User: The target is an archaeal hemerythrin-like domain-containing protein.

Target sequence: MPGPLRSLVFVHTALRNELNDLTNLAHAAAKGEDDIETLKERFDWATYALHYHAAGEDAALFPAVEAKHPGVAMTFDDDHQTDDALVAEMKQLLEADNAQDNLGRIARLADQLADRASLHMDKEERLLVPFVEEHFSMEEQGAILGGMMQAFPPEFMLKGVPWIFSHLDETLRISYATVLKGAMPAEPFAMHMSNVEKQLGPNEWAPIAAAIA

Starting minibinder sequence: MKFFGLDDDEVEEVVNEFLSMDFDELAEIAEDIDPADMEELIENLDVSDDDKEELRERYQDWKDSGAGSFRRLKELLRALRRALRRRRRRRRR

Co-folded model of the target and the binder:
């Protein structure tokens, strides 16, 4: 039976797209076809979003799995540590006075980060989530998701929800809106949907609005 | 606010300001952004054929959203910034 942790697919879709865009931008910047300031802006958002998504898993998902089934979550936690090191190196190179000279290396590191993060999220979706669905009650799974959300700063939720919607196709947008409607009180839900409407515009918002009315 | 009459640095400064705005800030000024003024800016801009084609595509995407999508507006503004930066680099040669 699919459980609430299947909702990881929404943020994972956004992260895959964002990190792929980041590596394309880094390569374009290295060729002189785009500028380093645009790259810094996209890097800051991409790695902020990656960090806080991972922080939720580190705070709630992996500890819950390890407490009940020692050893299962360890490789996923190791992935987060390795990816953190890549982000830290990229950040240092981008912040250096000679950052322009580093764009080739930054682009190669961005390739590695995008590939590693994509594989990590694939493993979570294909292996970890089904494992949790088999070994945890629906109530326990809901508590894990709630714990992950509690680890997010309000800014990540405020900016992250519209950002996720912008990366989803219409089918996934309707699914995500339905999940959010069931997961939070009406007032925060309406506030987030107001920002989604502003992000997407009236034409793309209309099918979502119809589906959740 | 209109873009015509601004030099490249002034346009980029306005674009950067818009790109930094949150939803509430952008909502307060978005009604002042006239699609007809944006179209006129794009068509009169002295940039490469490739950059102008990208600008037209982003403009059409934004217009098709009902001119109400902040994501599509920001994508258009980023394309404008890219085109102006490329023009500036060519003029320095």
């Amino acid at each position: 039976m699919p459980g609430p942790l299947r909702s990881l697919v929404f943020v994972h879709t956004a992260l895959r797209n964002e990190l792929n865009d980041l590596t394309n931008l880094a390569h374009a910047a290295a060729k002189g076809e785009d500028d380093i300031e645009t790259l810094k802006e996209r890097f800051d958002w991409a790695t902020y979003a990656l960090h806080y998504h991972a922080a939720g898993e580190d705070a709630a998902l992996f500890p819950a799995v390890e407490a009940k089934h020692p050893g299962v979550a360890m490789t996923f936690d190791d992935d987060h540590q390795t990816d953190d090191a890549l982000v830290a190196e990229m950040k240092q190179l981008l912040e250096a006075d000679n950052a322009q000279d580093n764009l080739g290396r930054i682009a190669r590191l961005a390739d590695q980060l995008a590939d590693r993060a994509s594989l990590h999220m694939d493993k979570e979706e294909r292996l970890l989530v089904p494992f949790v669905e088999e070994h945890f009650s629906m109530e326990e799974q809901g508590a894990i998701l709630g714990g992950m959300m509690q680890a997010f700063p309000p800014e990540f939720m405020l900016k992250g929800v519209p950002w996720i919607f912008s990366h989803l196709d219409e089918t996934l947008r309707i699914s995500y809106a339905t999940v959010l409607k069931g997961a939070m009180p009406a007032e925060p839900f309406a506030m987030h949907m107001s920002n989604v409407e502003k992000q997407l515009g009236p034409n793309e918002w209309a099918p979502i609005a119809a589906a959740i009315a | 606010m209109k873009f015509f009459g601004l030099d490249d640095d002034e346009v980029e400064e306005v674009v950067n300001e818009f790109l930094s705005m949150d939803f509430d800030e952008l909502a307060e000024i978005a009604e002042d952004i006239d699609p007809a003024d944006m179209e006129e800016l794009i068509e009169n801009l002295d940039v490469s054929d490739d950059d102008k084609e990208e600008l037209r595509e982003r403009y059409q995407d934004w217009k098709d959203s009902g001119a109400g999508s902040f994501r599509r507006l920001k994508e258009l503004l980023r394309a404008l910034r890219r085109a102006l930066r490329r023009r500036r680099r060519r003029r320095r040669r």

Expert: All structures here, and all verdicts on whether binding rises, falls or holds, are computed rather than measured.

User: What happens on changing the binder's phenylalanine 23 to histidine and serine 69 to phenylalanine?

Expert: Phe23 rests against the target's Pro162, Asn195, Lys198 and Gln199. Ser69 hydrogen-bonds to the backbone of target Gln199 and Leu200 and leans on Leu200. Predicted affinity falls sharply, and no reliable bound arrangement emerges. Lost nonpolar packing or lost hydrogen bonds could each be responsible. The starting design remains the parent sequence.

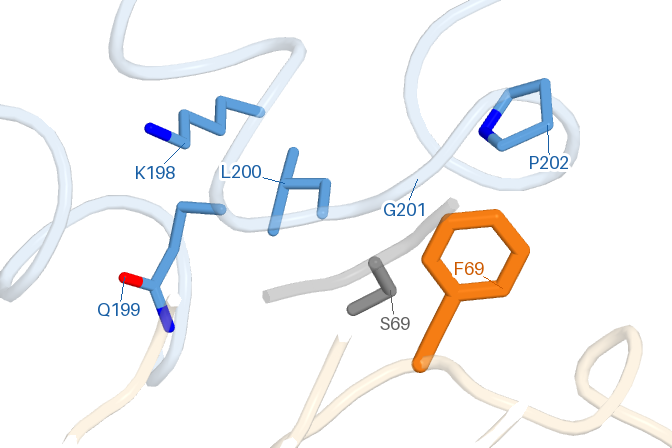
Serine 69 (gray) to phenylalanine (orange), with target residues Lys198 through Pro202 in blue. Here and below, any dashes link polar atoms that lie close in one sampled model; some don't hold up in repeat predictions, and the text doesn't count them.

User: What about aspartate 64 to alanine with arginine 81 to isoleucine?

Expert: Asp64 hydrogen-bonds through its backbone to target Asn203, while Arg81 hydrogen-bonds to target Thr38 and forms a salt bridge with Glu41. The predicted effect is strongly negative, leaving the binder's placement uncertain. Isoleucine cannot replace arginine's polar contacts, a plausible cause, although the two substitutions are not separated here.

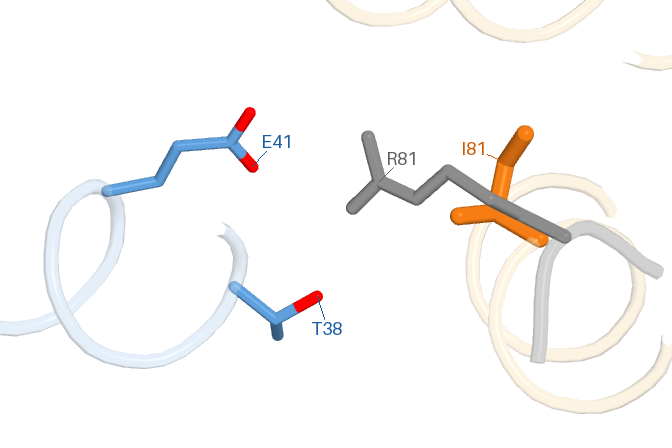
Arginine 81 to isoleucine, overlaid on the earlier design's pose, with target Thr38 and Glu41.

User: And glutamate 13 to alanine with phenylalanine 70 to leucine?

Expert: Glu13 has no lasting contact with the target. Phe70 makes backbone-to-backbone hydrogen bonds with target Lys198 and Gln199 and lies against Lys198. The modelled interface improves, and this candidate becomes the parent sequence. Leu70 keeps the same contacts, so they need no aromatic ring, and Ala13 stays unengaged. Binder Arg78 now approaches the like-charged target Arg42. These contacts do not explain the gain, and neither substitution can be credited alone.

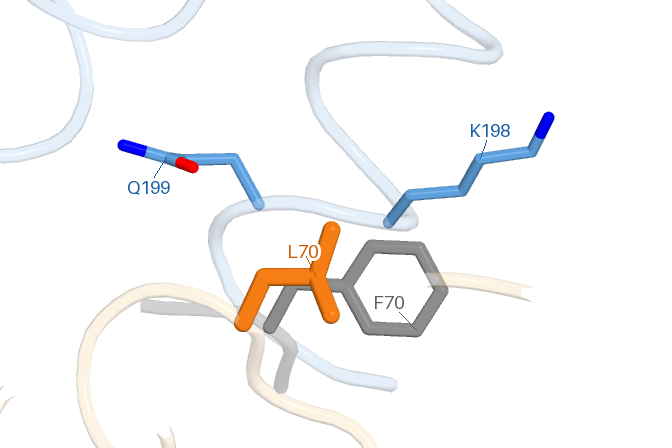
Phenylalanine 70 to leucine, beside target Lys198 and Gln199.

User: How does arginine 81 to histidine fare?

Expert: In the parent sequence, Arg81 forms a salt bridge with target Glu41. Predicted affinity falls steeply, and the candidate has no dependable docking position. Histidine is shorter and mostly neutral, which suggests that this acidic site needs arginine's reach, its charge or both. That would also fit the earlier isoleucine result.

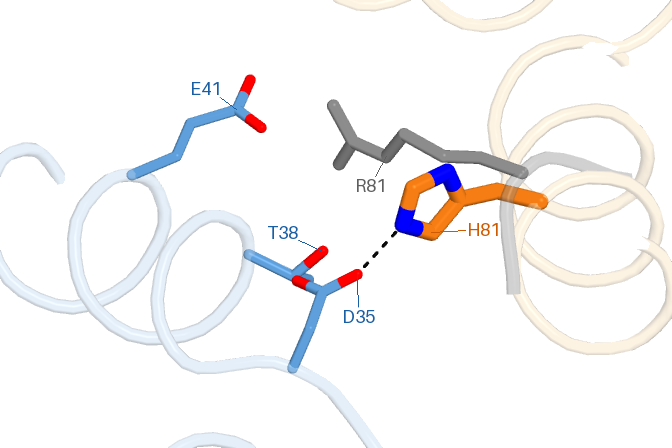
Arginine 81 to histidine, with target Asp35, Thr38 and Glu41.

User: What does serine 65 to phenylalanine do?

Expert: Ser65, in the binder's fourth helix, only grazes the target from Leu200 to Asn203. The modelled interface deteriorates severely, and no new contacts can be assigned with confidence. A bulky nonpolar ring is probably hard to accommodate against this stretch of target backbone.

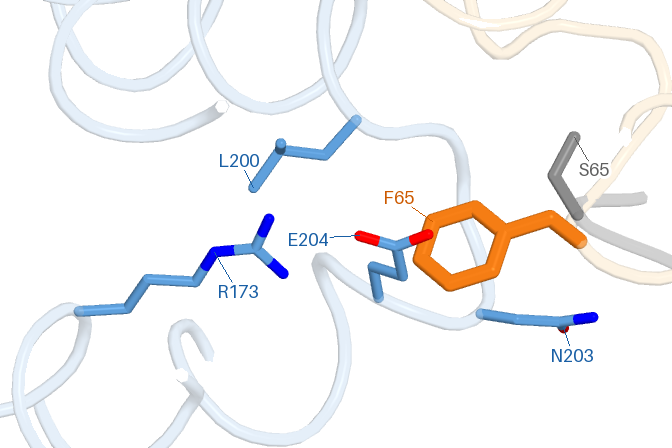
Serine 65 to phenylalanine, overlaid on the earlier design's pose, with target Arg173, Leu200, Asn203 and Glu204.

User: And serine 69 to aspartate?

Expert: Ser69 sits in a binder loop, touching target Leu200 and hydrogen-bonding to the backbone there and at Gln199. The predicted effect is strongly negative, with no settled complex. Serine's hydroxyl can donate a hydrogen bond to a backbone carbonyl. Charged aspartate cannot, and would likely repel those oxygens.

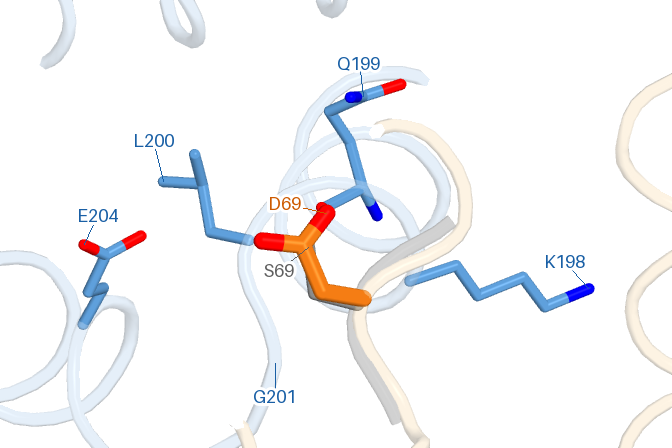
Serine 69 to aspartate, with target Lys198 through Gly201 and Glu204.

User: What about phenylalanine 23 to tyrosine with arginine 71 to valine?

Expert: Phe23 contacts target Asn195, Lys198 and Gln199. Arg71 touches target Ser166, lies near the like-charged Arg173 and shares a backbone hydrogen bond with Gln199. Predicted affinity falls a long way, and the binding geometry becomes uncertain. Tyrosine's hydroxyl may fit poorly, or valine may lose packing and unsettle the binder's fifth helix.

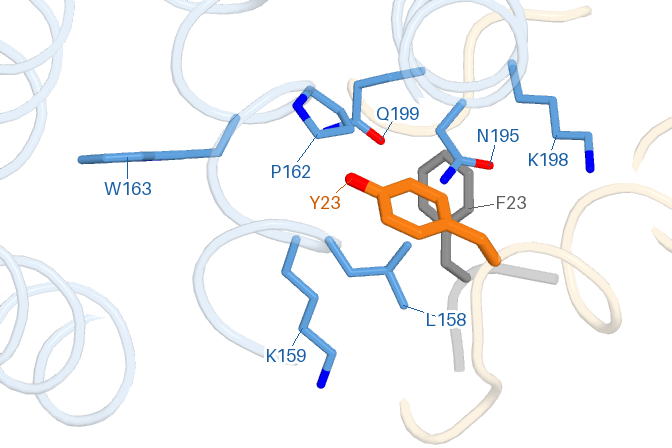
Phenylalanine 23 to tyrosine, among target residues including Pro162, Asn195, Lys198 and Gln199.

User: What follows from aspartate 24 to glutamate with arginine 72 to alanine?

Expert: Both form salt bridges, Asp24 with target Lys198 and Arg72 with target Glu204. The predicted effect is negative. Neither replacement holds a steady contact: alanine has no charge, and glutamate's extra length may misplace its carboxylate. Either lost bridge could account for the decline.

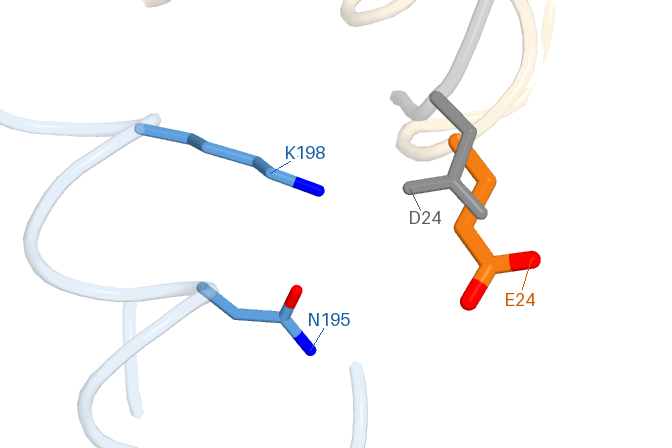
Aspartate 24 to glutamate, near target Asn195 and Lys198.

User: And arginine 85 to proline?

Expert: Arg85 lies against target Asp35 and forms a salt bridge with it. The modelled interface deteriorates greatly, leaving no trustworthy arrangement. Proline removes the charge and lacks the amide hydrogen that a helix relies on, so it may also distort the binder's fifth helix.

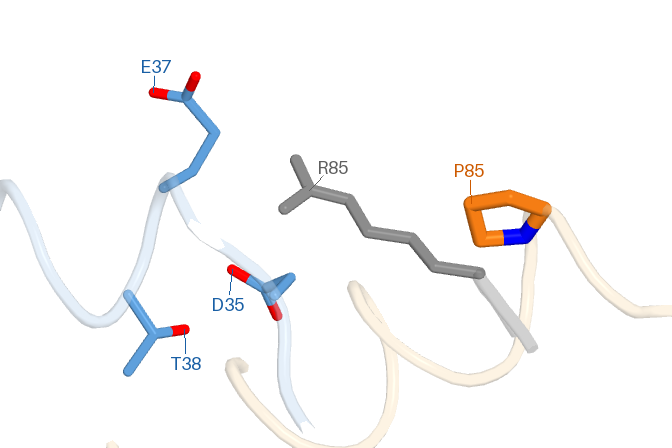
Arginine 85 to proline, with target Asp35, Glu37 and Thr38.

User: How about glycine 68 to glutamine?

Expert: Gly68, in a binder loop, brushes target Lys198, Gly201 and Pro202. Predicted affinity falls. Gln68 settles against target Pro202, but the salt bridge between binder Asp24 and target Lys198 disappears. Making room for a side chain may shift the loop or the whole binder.

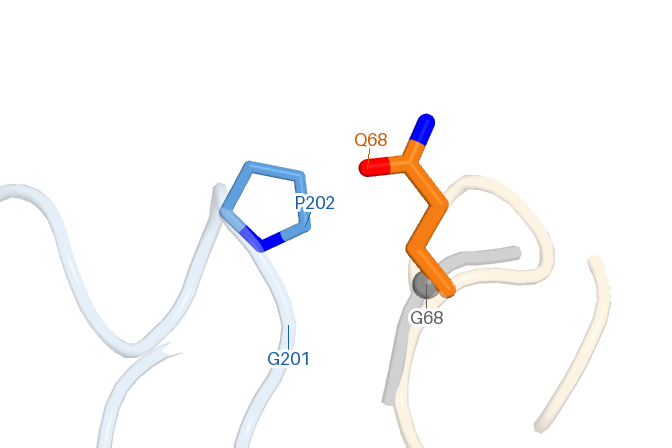
Glycine 68 to glutamine, beside target Gly201 and Pro202.

User: What does phenylalanine 23 to isoleucine do?

Expert: Phe23, in the binder's second helix, rests on target Asn195, Lys198 and Gln199. Predicted affinity rises, making this the parent sequence. Ile23 keeps Asn195 and Lys198 and trades Gln199 for Pro162. Elsewhere, binder Arg85 gains a hydrogen bond to target Thr38, binder Arg78 leaves target Arg42, and binder Ser69 stops pressing on target Leu200. A compact, branched hydrophobe may fit this patch better and let the binder reseat itself.

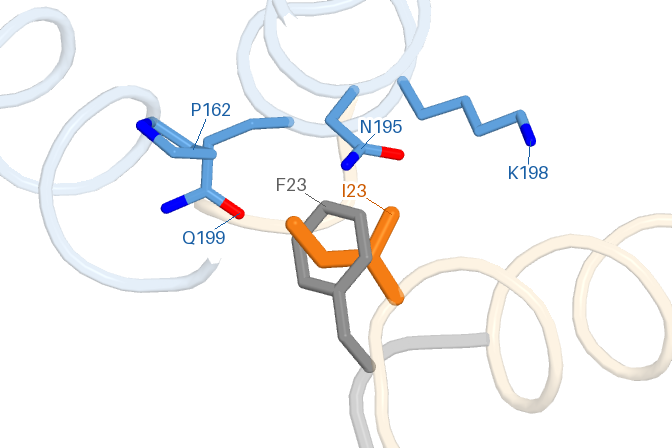
Phenylalanine 23 to isoleucine, with target Pro162, Asn195, Lys198 and Gln199.

User: And serine 65 to aspartate?

Expert: Ser65 now makes only glancing contact with target Pro202 and Asn203. The predicted effect is positive, and the substitution joins the parent sequence. Asp65 nestles against Asn203 and hydrogen-bonds to both its backbone and its side chain. Those bonds apparently outweigh repulsion from nearby target Glu204, and they are bonds that phenylalanine's ring could not offer.

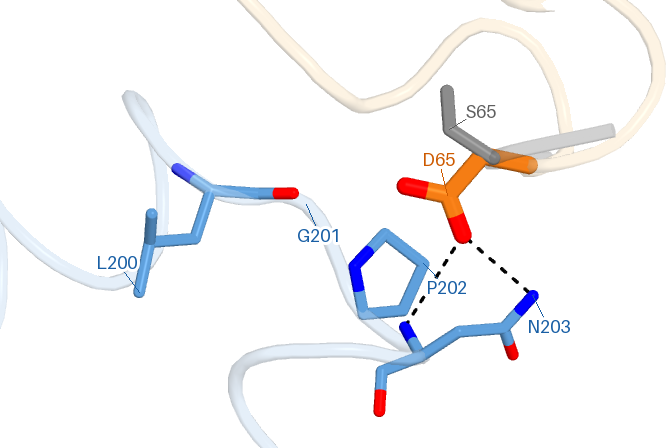
Serine 65 to aspartate, beside target Leu200 through Asn203.

User: What about lysine 2 to serine with phenylalanine 3 to leucine?

Expert: Both lie in the binder's opening loop, without steady target contacts. Predicted affinity is about the same, so the parent sequence stands. The replacements do not engage the target either, which probably explains the indifference.

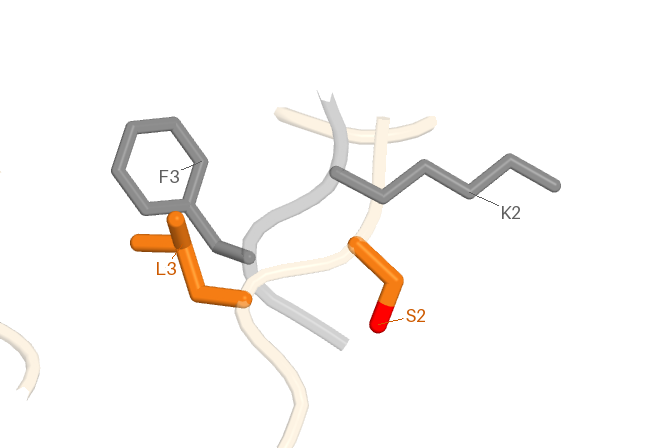
Lysine 2 to serine and phenylalanine 3 to leucine, with no target residue close enough to draw.

User: How does alanine 27 to serine fare?

Expert: Ala27 touches target Lys198 from the binder's second helix. The predicted effect is roughly neutral, and the substitution is not kept. Ser27 makes the same contact, suggesting that either small side chain fits.

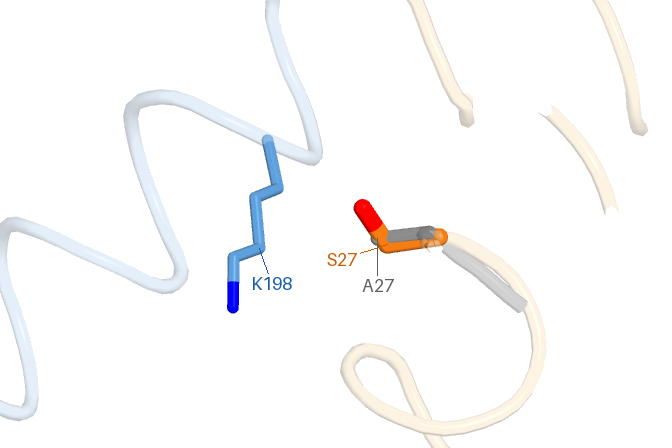
Alanine 27 to serine, beside target Lys198.

User: And phenylalanine 18 to methionine?

Expert: Phe18, in the binder's first helix, has no persistent target partner. Predicted affinity holds about level, and the parent sequence is retained. Met18 also stays out of the interface, and one hydrophobic residue presumably stands in for the other.

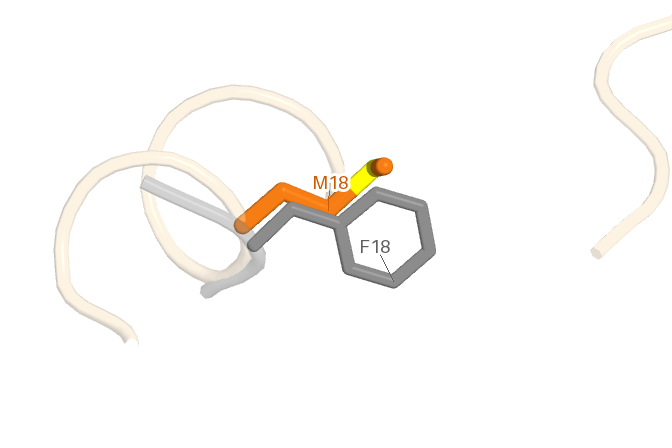
Phenylalanine 18 to methionine, with no target residue near enough to show.

User: What happens with aspartate 65 to glutamate and glycine 68 to alanine?

Expert: Asp65 touches target Asn203 and hydrogen-bonds to its backbone and side chain, close to Glu204. Gly68 skims target Lys198, Gly201 and Pro202. The modelled interface deteriorates sharply. Glu65, still near Glu204, contacts Gly201 and Asn203 and keeps the backbone bond but loses the side-chain one, while Ala68 skims the same residues as before.

Binder Ile23 leaves its patch for target Glu41, which also gains a salt bridge from binder Arg78, and the backbone of binder Asp64 bonds to target Asn203. The added bulk seems to reorient the binder, though either substitution could be the cause.

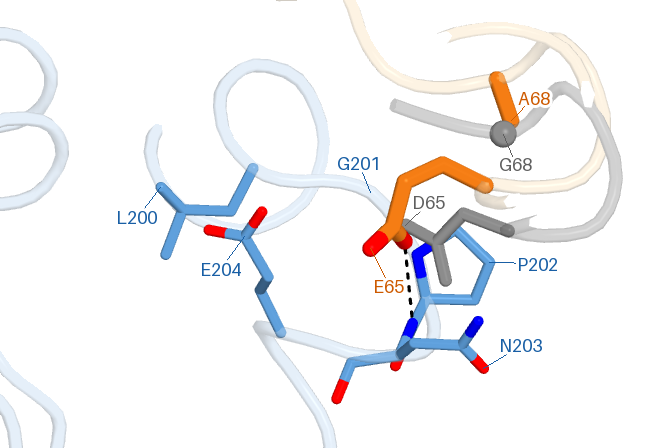
Aspartate 65 to glutamate and glycine 68 to alanine, with target Leu200 through Glu204.

User: How about asparagine 16 to serine?

Expert: Asn16, in the binder's first helix, makes no stable target contact. Predicted affinity is essentially unchanged, so the parent sequence stays. Ser16 is likewise unengaged. A salt bridge appears between binder Arg82 and target Asp34, without evident benefit.

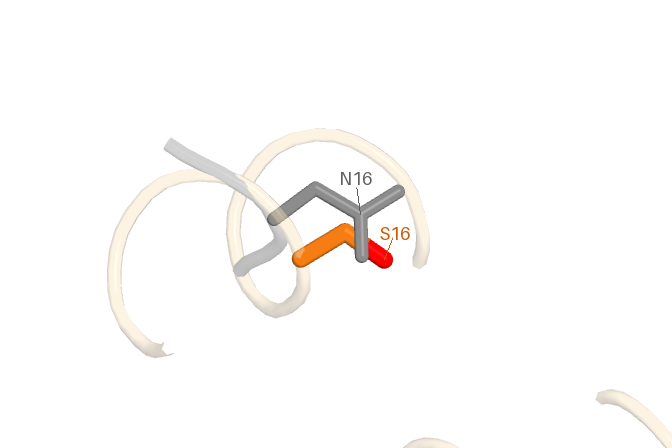
Asparagine 16 to serine, with no target residue close enough to appear.

User: And serine 69 to tryptophan?

Expert: Ser69 hydrogen-bonds to the backbone of target Gln199 and Leu200. The predicted effect is strongly negative, and no convincing complex forms. Tryptophan is probably too large for the site. Together with the aspartate and phenylalanine candidates, this suggests a need for a small hydrogen-bond donor.

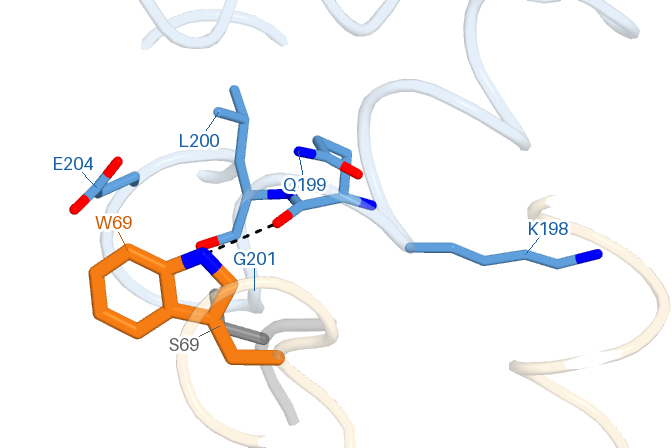
Serine 69 to tryptophan, with target Lys198 through Gly201 and Glu204.

User: Which design comes out best overall?

Expert: It is the one carrying glutamate 13 to alanine, phenylalanine 23 to isoleucine, serine 65 to aspartate and phenylalanine 70 to leucine. It fares far better than the starting design in the predictions, and its interface is modelled with confidence.

Final sequence: MKFFGLDDDEVEAVVNEFLSMDIDELAEIAEDIDPADMEELIENLDVSDDDKEELRERYQDWKDDGAGSLRRLKELLRALRRALRRRRRRRRR

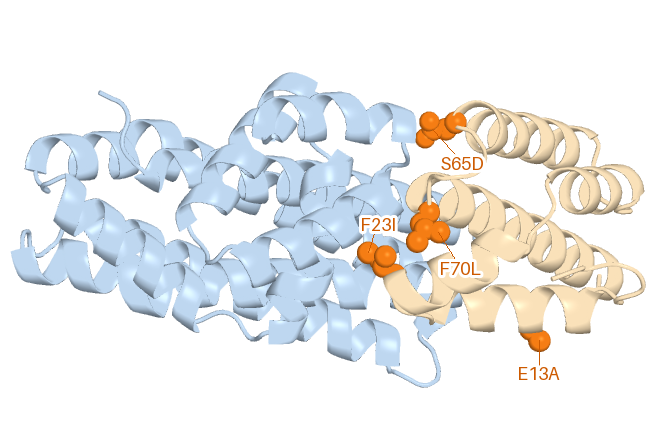
The whole final complex, with the target in pale blue, the binder in pale orange and side chains that differ from the start as orange spheres.

User: What does this target want from a binder?

Expert: The predictions favor a close fit to the target stretch from Lys198 to Glu204. On the binder, that means a small hydroxyl at Ser69, a short hydrogen-bond acceptor at Asp65, and backbone hydrogen bonds from Leu70 and Arg71. They also favor a branched hydrophobe, Ile23, against target Pro162, Asn195 and Lys198, while binder position 27 accepts alanine or serine.

Complementary charges appear to support this fit: binder Asp24 pairs with target Lys198, and binder Arg71 and Arg72 with target Glu204. Farther along the fifth helix, binder Arg81 and Arg85 meet an acidic patch at target Glu41 and Asp35, with binder Arg82 touching target Asp34 and binder Arg86 bonding to the backbone of target Glu33.

In the binder, the predictions disfavor bulk or negative charge at position 69, phenylalanine at 65, glutamine at 68, histidine at 81 and proline at 85. Paired substitutions also caution, less conclusively, against polar rings at 23, longer acids at 24 or 65, alanine at 68 and removing the arginines at 71 or 72. The substitutions at binder positions 2, 3, 16 and 18, outside the interface, make little predicted difference.